# Fitting an antibody to an ArsR-family regulator

The binder covers a surface where a pair of strands, joined by a short turn, lies beside neighboring helices. The target is a cyanobacterial transcriptional regulator of the ArsR family, and the binder is an antibody Fv. All structures and binding effects described here are computed predictions, not measurements.

Target sequence: MPSSNLSGMLTCFRALSDPIRLNVINLLQEKEMCVGDICLALKIAQPKLSFHLRVLRESGLLQTRQEGRWIYYRLNPLQFQALIESLAQSASD

Starting Fv: VH: EVQLQQSGPELVKPGASVKMSCKASGYTFTSDAMHWVKQKPGQGLEWIGFIRPKKGETKYNEKFKGKATLTSDKSSSTAYMELSSLTSKDSAVYYCARGLSGTDAFGYWGQGTTLTVSS VL: DVLMTQTPLSLPVSLGDQASISCRSSQSLVNDLGNTYLEWYLQKPGQSPKLLIYKVSNRFSGVPDRFSGSGSGTDFTLKISRVEAEDLGVYYCFQGTAFPPTFGGGTKLEIK

Predicted starting complex, target first:
Amino acid sequence: MPSSNLSGMLTCFRALSDPIRLNVINLLQEKEMCVGDICLALKIAQPKLSFHLRVLRESGLLQTRQEGRWIYYRLNPLQFQALIESLAQSASD
Amino acid sequence: EVQLQQSGPELVKPGASVKMSCKASGYTFTSDAMHWVKQKPGQGLEWIGFIRPKKGETKYNEKFKGKATLTSDKSSSTAYMELSSLTSKDSAVYYCARGLSGTDAFGYWGQGTTLTVSS
Amino acid sequence: DVLMTQTPLSLPVSLGDQASISCRSSQSLVNDLGNTYLEWYLQKPGQSPKLLIYKVSNRFSGVPDRFSGSGSGTDFTLKISRVEAEDLGVYYCFQGTAFPPTFGGGTKLEIK
């Protein structure tokens, strides 16, 4: 399903509506990070962080890469771009 | 045959630093992470950290940040661990271990380097 | 840090007995992609640890089929169907799912 439809947009906004998840997005602006790196930077226990990472990943806002047993998270620029374009459409029209 | 040959035992005084080595053979050194594990006499095991030799990525157990520094030399297929500001709490056997492709399980271990810190 | 609790601390057996070692973690060991990185190691006296089992139930190369691992979530078991003298030593469980990776305290398998 395209992430620009109403249901996909709603899922993204719900994912963004949390201070921990916004902080995760800010941390990932420059590079991918594994769960351990993000836990240390935000001072959050891993089970709590893993919940938030799942919400962001399932919304399509994050992508993952696996190396060995380590999961590295990064922003999905296409999903953010689609969301931005959808919002811009509403503001113009 | 995969082999991890560690440097010999070290006897040092408190406050000094020591750098121990782990020479790898029998596989592509840059393909897998090299892990380091501490074992105090008669006690269990603690994970220190790893280095991925390909790009030099390191990760450390927070307990060992500032204590341990992991490096490697691709040309000699050797990983190194430096321990600084040594105290008697650092006396232990230290192992290197190669992580298996795909799982990072410690499939191959060095023979261990014994570090004794005494005054 | 994830606490890995092994029971028993010491397990006296006769040769030929079945042995069972428990490992419990303070949180689930299922990672964000559904994998469980639970491993078992054996350390014989004067030797380095050796990998027995990885990802809960997979035997490493050269490990006899009398060793089996099972479990899920937070509760894991290593079984030895028929203990031989070469199996004596200290067994450690290990989790690599959560950061930092952590070992259990060990279970000593020894002769009655």

Binder residues carry a VH or VL label, and unlabeled residues belong to the target. Numbering runs sequentially along each chain rather than following an antibody scheme.

The turn presents R69, and the adjoining strand continues through W70, I71, Y72 and Y73. At the outset, both chains surround R69 and W70, while VL also reaches Q46, P47 and S50 on a helix. Each design is compared with the reference, the best design so far, which is initially the starting Fv.

## The turn and the neighboring helix

VL P101→D replaces a CDR-L3 proline that only grazes R69. The prediction is essentially unchanged, and the reference stays. The aspartate forms a salt bridge with R69, but VL E39 already supplies one, so another may add too little to repay burying a charge.

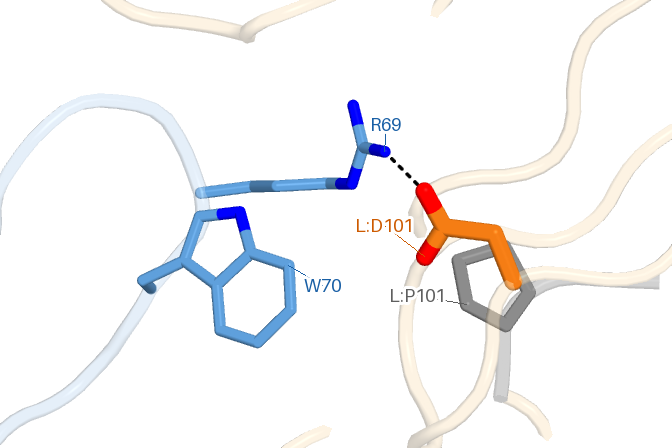
VL P101→D beside R69 and W70, with the old side chain in gray, the new one in orange and target residues in blue. The close-ups each come from a single predicted structure, whose polar contacts are dashed; the text counts only contacts that most of the models share.

VL D32→E lengthens a CDR-L1 side chain that hydrogen-bonds to S50 and Y73, at a position whose backbone bonds to R57. This design is level by the score and is set aside. Glutamate keeps the Y73 bond and rests against I71 and Y73, but loses the S50 and R57 bonds, apparently an even trade.

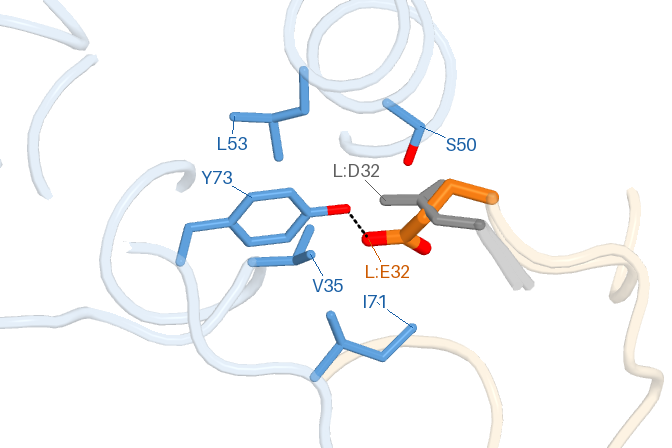
VL D32→E among S50, I71 and Y73.

VL A98→G removes a methyl group in CDR-L3, where the alanine just brushes Q46. The design comes out ahead in the prediction and becomes the reference. Glycine makes equally little contact, so the contacts offer no explanation. Its greater backbone freedom may help the loop settle against the helix.

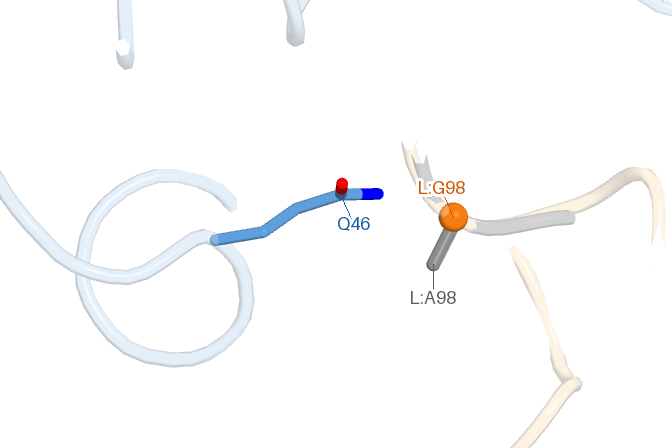
VL A98→G next to Q46.

VH T103→D puts an acid in CDR-H3, at a position that bonds to R69 through its backbone. The score hardly moves, so threonine stays. The backbone bond persists and no salt bridge appears, which suggests that the side chain contributes little here.

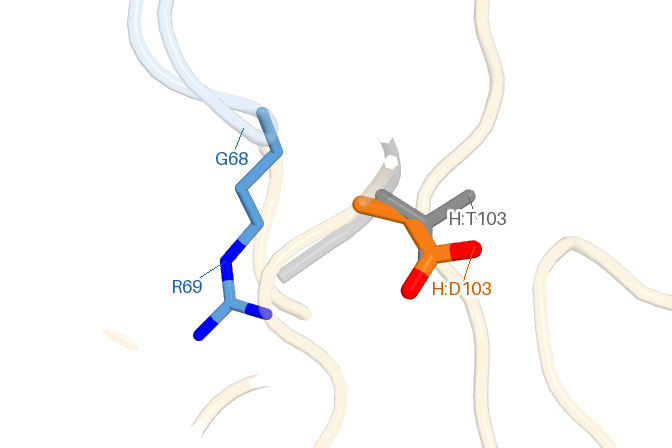
VH T103→D near G68 and R69.

## Around R69, W70 and I71

VH K59→D + VL E39→I + VL F99→L changes residues in direct contact with the target. VH K59, in CDR-H2, pairs with D37 and lies against C34, W70 and Y72. VL E39 pairs with R69, while VL F99 covers G36 and W70 and bonds to Q46 through its backbone.

The combination falls far behind in the prediction and is dropped. No reliable binding arrangement emerges, so new contacts cannot be read. Placing an acid near D37, removing a partner of R69 and shrinking an aromatic residue could each hurt, but their effects cannot be separated.

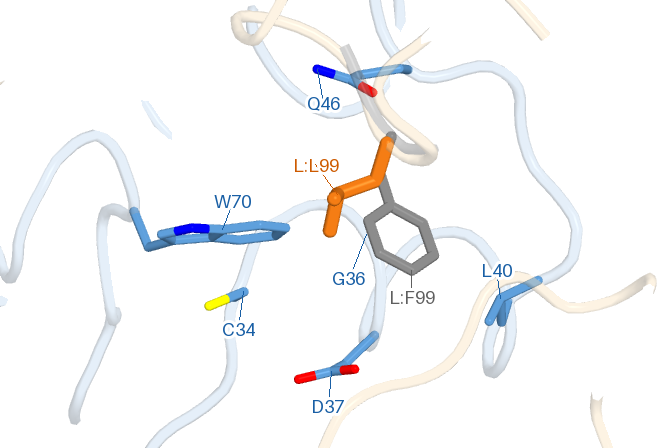
VL F99→L near G36, Q46 and W70, with the variant laid onto the earlier design's pose.

Next is VH G102→N + VH A105→G + VL L33→V. In CDR-H3, VH G102 skims Q66, G68 and R69, and VH A105 lightly touches R69. In CDR-L1, VL L33 leans on R57 and I71. The design is far inferior by the score and is discarded. Again the model cannot place the binder with confidence. Moving a glycine within CDR-H3 might reshape the loop, though no single mutation can be blamed.

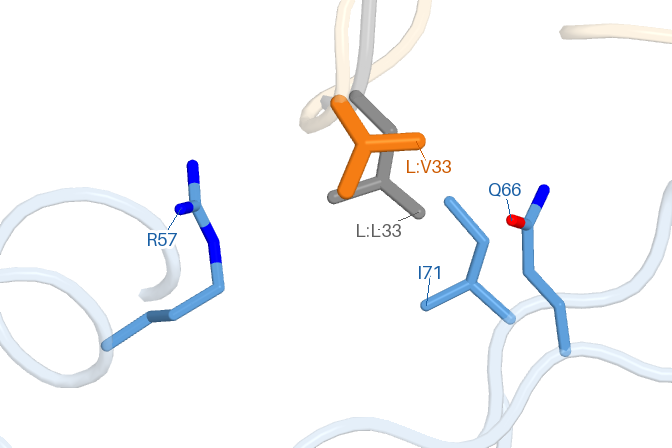
VL L33→V near R57, Q66 and I71.

VH F50→L swaps out a CDR-H2 ring that sits against W70. It comes out behind in the prediction, and phenylalanine is retained. Leucine still reaches W70, but framework residue VH W47 no longer does, and VH E57 stops resting on Y72. The flat ring probably supports its neighbors in a way that a branched side chain cannot.

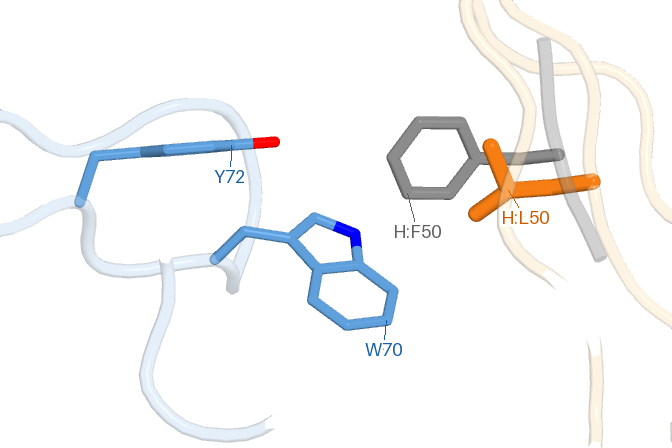
VH F50→L beside W70 and Y72.

VH K59→S + VL N31→H + VL L33→D alters the lysine paired with D37, a CDR-L1 asparagine touching I71, and the leucine against R57 and I71. The result is a tie by the score, leaving the reference in place.

VH S59 hydrogen-bonds to D37, VL H31 keeps the I71 contact and bonds to the R69 backbone, and VL D33 bonds to Q66. Meanwhile, VH E57 exchanges its Y72 bond for a salt bridge with R65, and VL D32 loses its bonds to R57 and Y73. Gains and losses seem to cancel, and the lysine's salt bridge is dispensable in this combination.

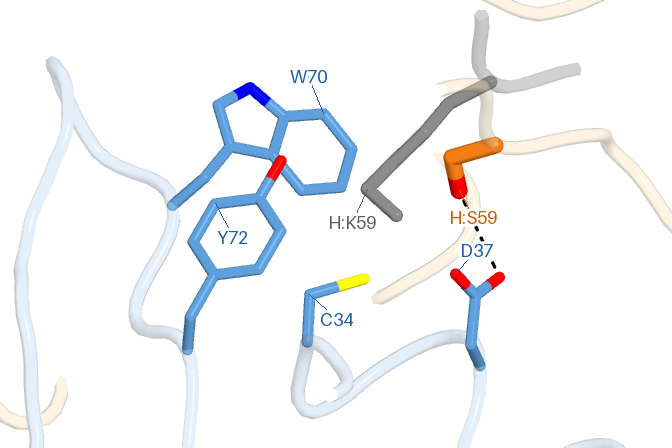
VH K59→S near C34, D37, W70 and Y72.

VL Y37→E replaces a CDR-L1 tyrosine that hydrogen-bonds to Q66 and flanks R69. This design is superior by the score and takes over as the reference. Glutamate still lies along R69 and adds a salt bridge, although the Q66 bond and a backbone bond from VL G96 to R69 disappear. Charge pairing probably drives the gain. Since VL P101→D also made a bridge without benefit, the placement of the acid appears to matter.

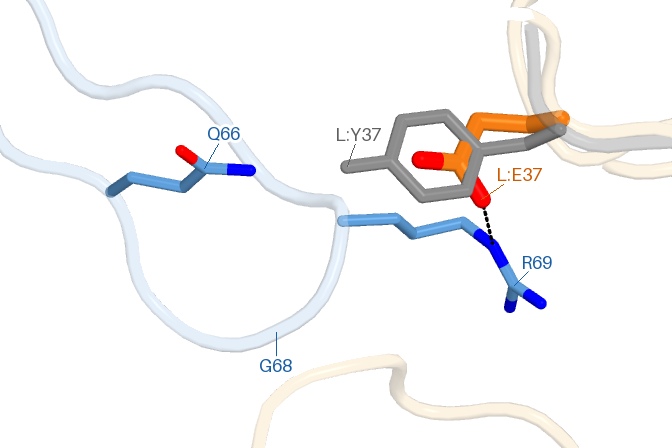
VL Y37→E beside Q66, G68 and R69.

## The edges of the interface

VL Q27→M changes the CDR-L1 residue resting on P47. The prediction puts it ahead, and methionine is carried forward. The contact partner is the same, but a flexible, nonpolar side chain may suit the proline's hydrocarbon ring better than an amide does.

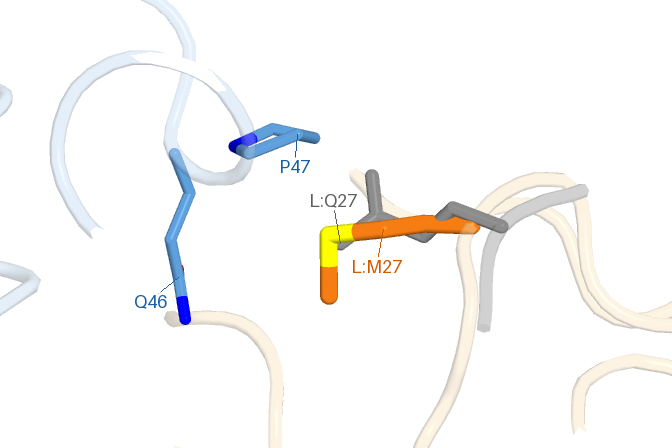
VL Q27→M next to Q46 and P47.

VH S101→G trims a CDR-H3 residue with no lasting target contact. It makes no appreciable difference to the score and is not kept. Glycine also stays clear of the target, and the loop seems indifferent to the swap.

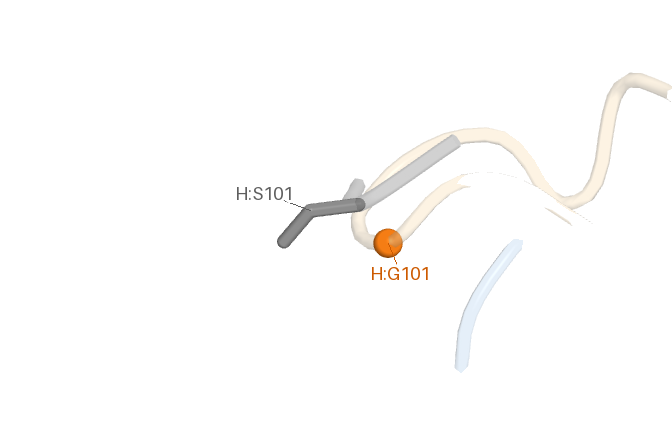
VH S101→G, with no target residue close enough to be drawn.

VH E57→S shortens a CDR-H2 glutamate that lies against Y72 and hydrogen-bonds to it, while sitting near the like-charged E67. The design is inferior by the score, so glutamate remains. Serine makes no persistent contact, and nearby VH R52 loses its own bond to Y72. Holding that tyrosine is probably worth more than relieving the repulsion.

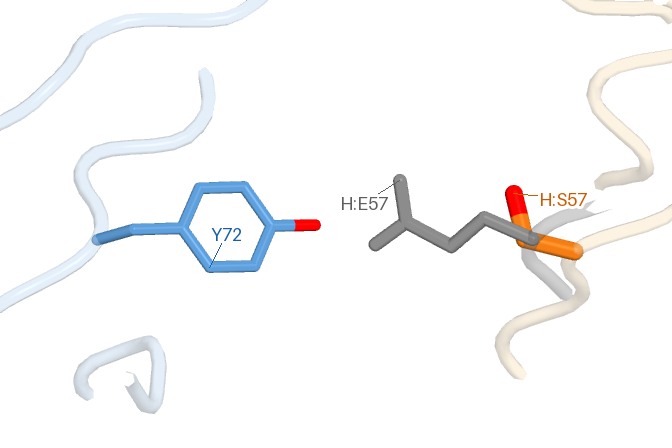
VH E57→S beside Y72.

VL D32→N neutralizes the aspartate that bonds to S50 and Y73 and, through its backbone, to R57. The two designs finish about even in the prediction, and the reference is unchanged. Asparagine keeps the Y73 and R57 bonds, bonds to the S50 backbone, and both touches and bonds to R54. The position appears to accept several polar side chains without needing a charge.

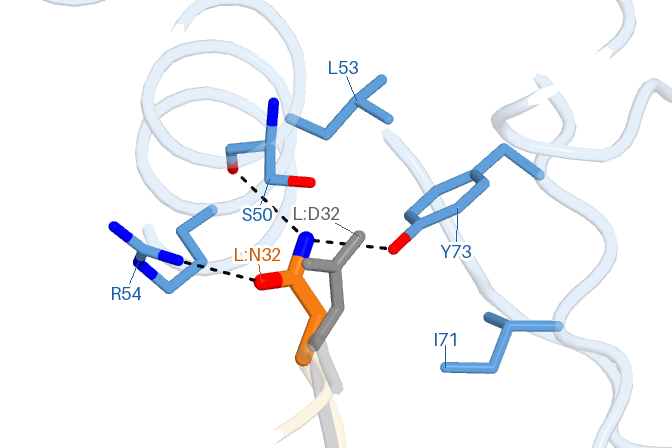
VL D32→N among S50, R54 and Y73.

VL T97→L enlarges a CDR-L3 residue whose backbone bonds to Q46. Leucine comes out behind in the prediction and is rejected. The bond survives and small contacts appear elsewhere, so the contacts do not account for the loss. Threonine may be better at maintaining the loop's shape.

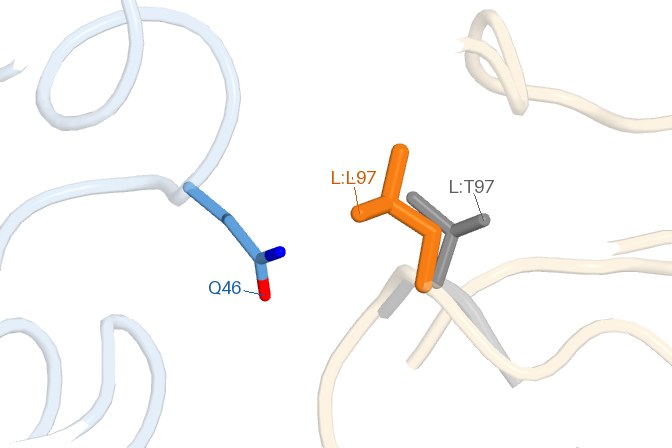
VL T97→L next to Q46.

## The strands and CDR-L1

VH R52→H + VH A105→R + VL L33→I touches both strands and the turn. VH R52 forms a salt bridge with E67 and a hydrogen bond with Y72, VH A105 grazes R69, and VL L33 now contacts Q66 and I71. By the score, this design is far inferior and goes no further.

Histidine scarcely reaches E67 and loses the Y72 bond, while isoleucine preserves the leucine's contacts. The new arginine brings positive charge near R69, and VL E37 no longer lies along that residue. Either VH mutation is a plausible cause, but neither is isolated.

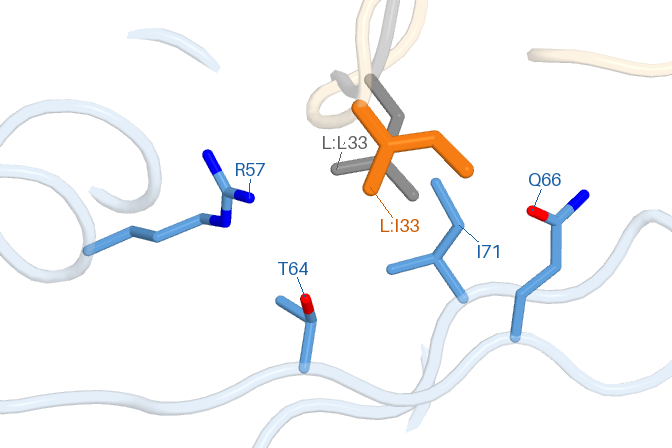
VL L33→I near R57, Q66 and I71.

VL N31→Y puts a large ring in place of the asparagine touching I71. The prediction leaves it far behind, so asparagine stays. Tyrosine contacts and bonds to Q46 instead of I71, and VL L33 loses touch with Q66. Histidine kept the I71 contact in an earlier, tied combination, suggesting that tyrosine is too large for that spot and disturbs the loop.

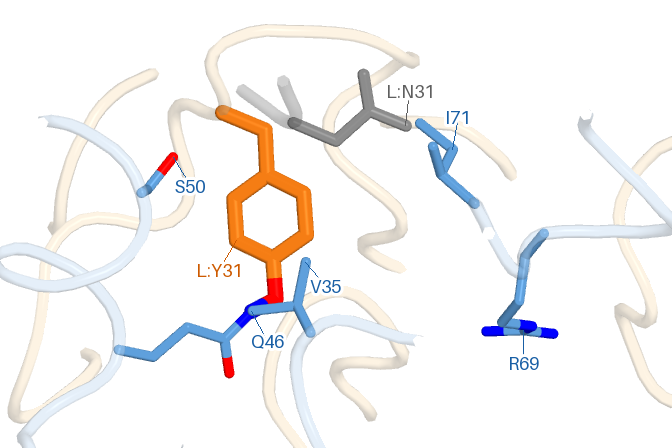
VL N31→Y among Q46, S50 and I71.

VH A105→S + VL M27→Q + VL E37→Y adds a hydroxyl near R69 and reverts both the methionine on P47 and the glutamate paired with R69. The design comes out far behind in the prediction and is not adopted. Glutamine still touches P47, serine only brushes R69, and tyrosine recovers the Q66 bond but cannot form the salt bridge. Undoing two earlier gains probably explains much of the drop, leaving the serine's share unknown.

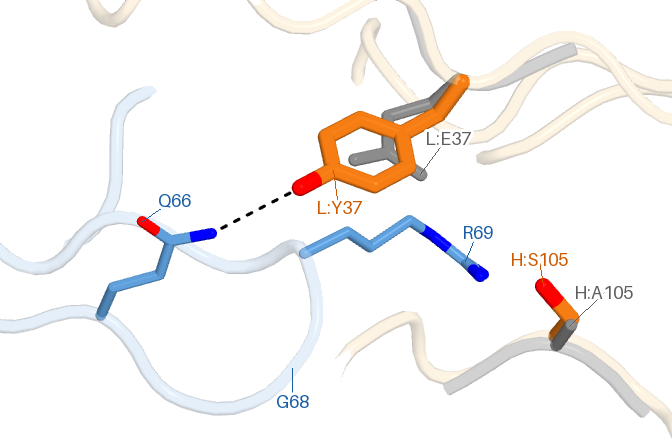
VL E37→Y and VH A105→S around Q66, G68 and R69.

VH K55→S + VL D32→N + VL L33→A combines changes to a CDR-H2 lysine with no stable target contact, the aspartate bonded to S50 and Y73, and the leucine against Q66 and I71. It proves superior by the score and becomes the reference.

Serine remains clear of the target, asparagine bonds to R54, Y73 and the S50 backbone, and alanine keeps I71 while giving up Q66. Because VL D32→N alone made no difference, the gain presumably involves one or both of the other mutations, perhaps through a roomier fit for CDR-L1.

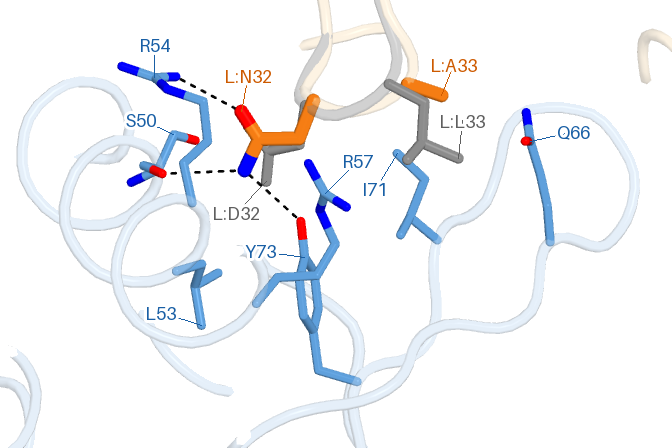
VL D32→N and VL L33→A among S50, R54, Q66, I71 and Y73.

## The whole interface

The best design overall carries VH K55→S + VL Q27→M + VL D32→N + VL L33→A + VL Y37→E + VL A98→G. It comes out far ahead of the starting Fv in the prediction, with a confidently modelled interface.

Final Fv: VH: EVQLQQSGPELVKPGASVKMSCKASGYTFTSDAMHWVKQKPGQGLEWIGFIRPKSGETKYNEKFKGKATLTSDKSSSTAYMELSSLTSKDSAVYYCARGLSGTDAFGYWGQGTTLTVSS VL: DVLMTQTPLSLPVSLGDQASISCRSSMSLVNNAGNTELEWYLQKPGQSPKLLIYKVSNRFSGVPDRFSGSGSGTDFTLKISRVEAEDLGVYYCFQGTGFPPTFGGGTKLEIK

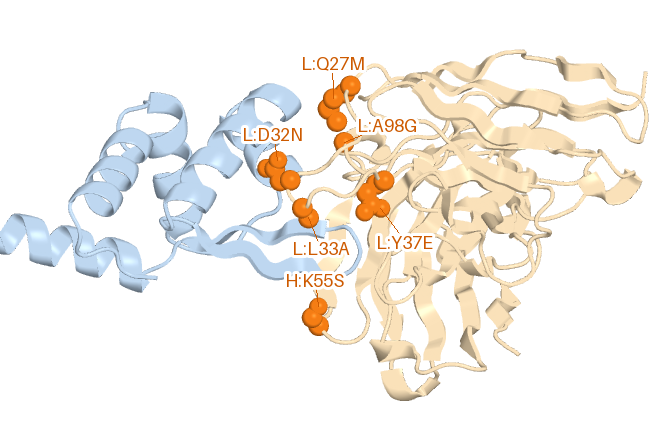
The whole final complex, with the target in pale blue, the binder in pale orange and side chains that differ from the start as orange spheres.

The predictions favor a binder built around R69 and W70. For R69, that means glutamate at VL 37, alongside VL E39, VL F94 and VH D104. For W70, it means an aromatic ring at VH 50, supported by VH W47 and VL F99. The long, charged VH R52 and VH E57 hold Y72, with the arginine also pairing with E67. VH K59 meets D37, though serine is tolerated in one combination.

Toward the helix and I71, the predictions favor nonpolar methionine at VL 27, threonine at VL 97, glycine at VL 98, and modest side chains at VL 31 and VL 33. VL 32 accepts any of the polar residues tried.

They disfavor tyrosine at VL 31, leucine at VL 97 or VH 50, and shortening VH E57 to serine. Changing VH A105 also warrants caution: every design that does so falls far behind in the prediction, although always in company with other mutations.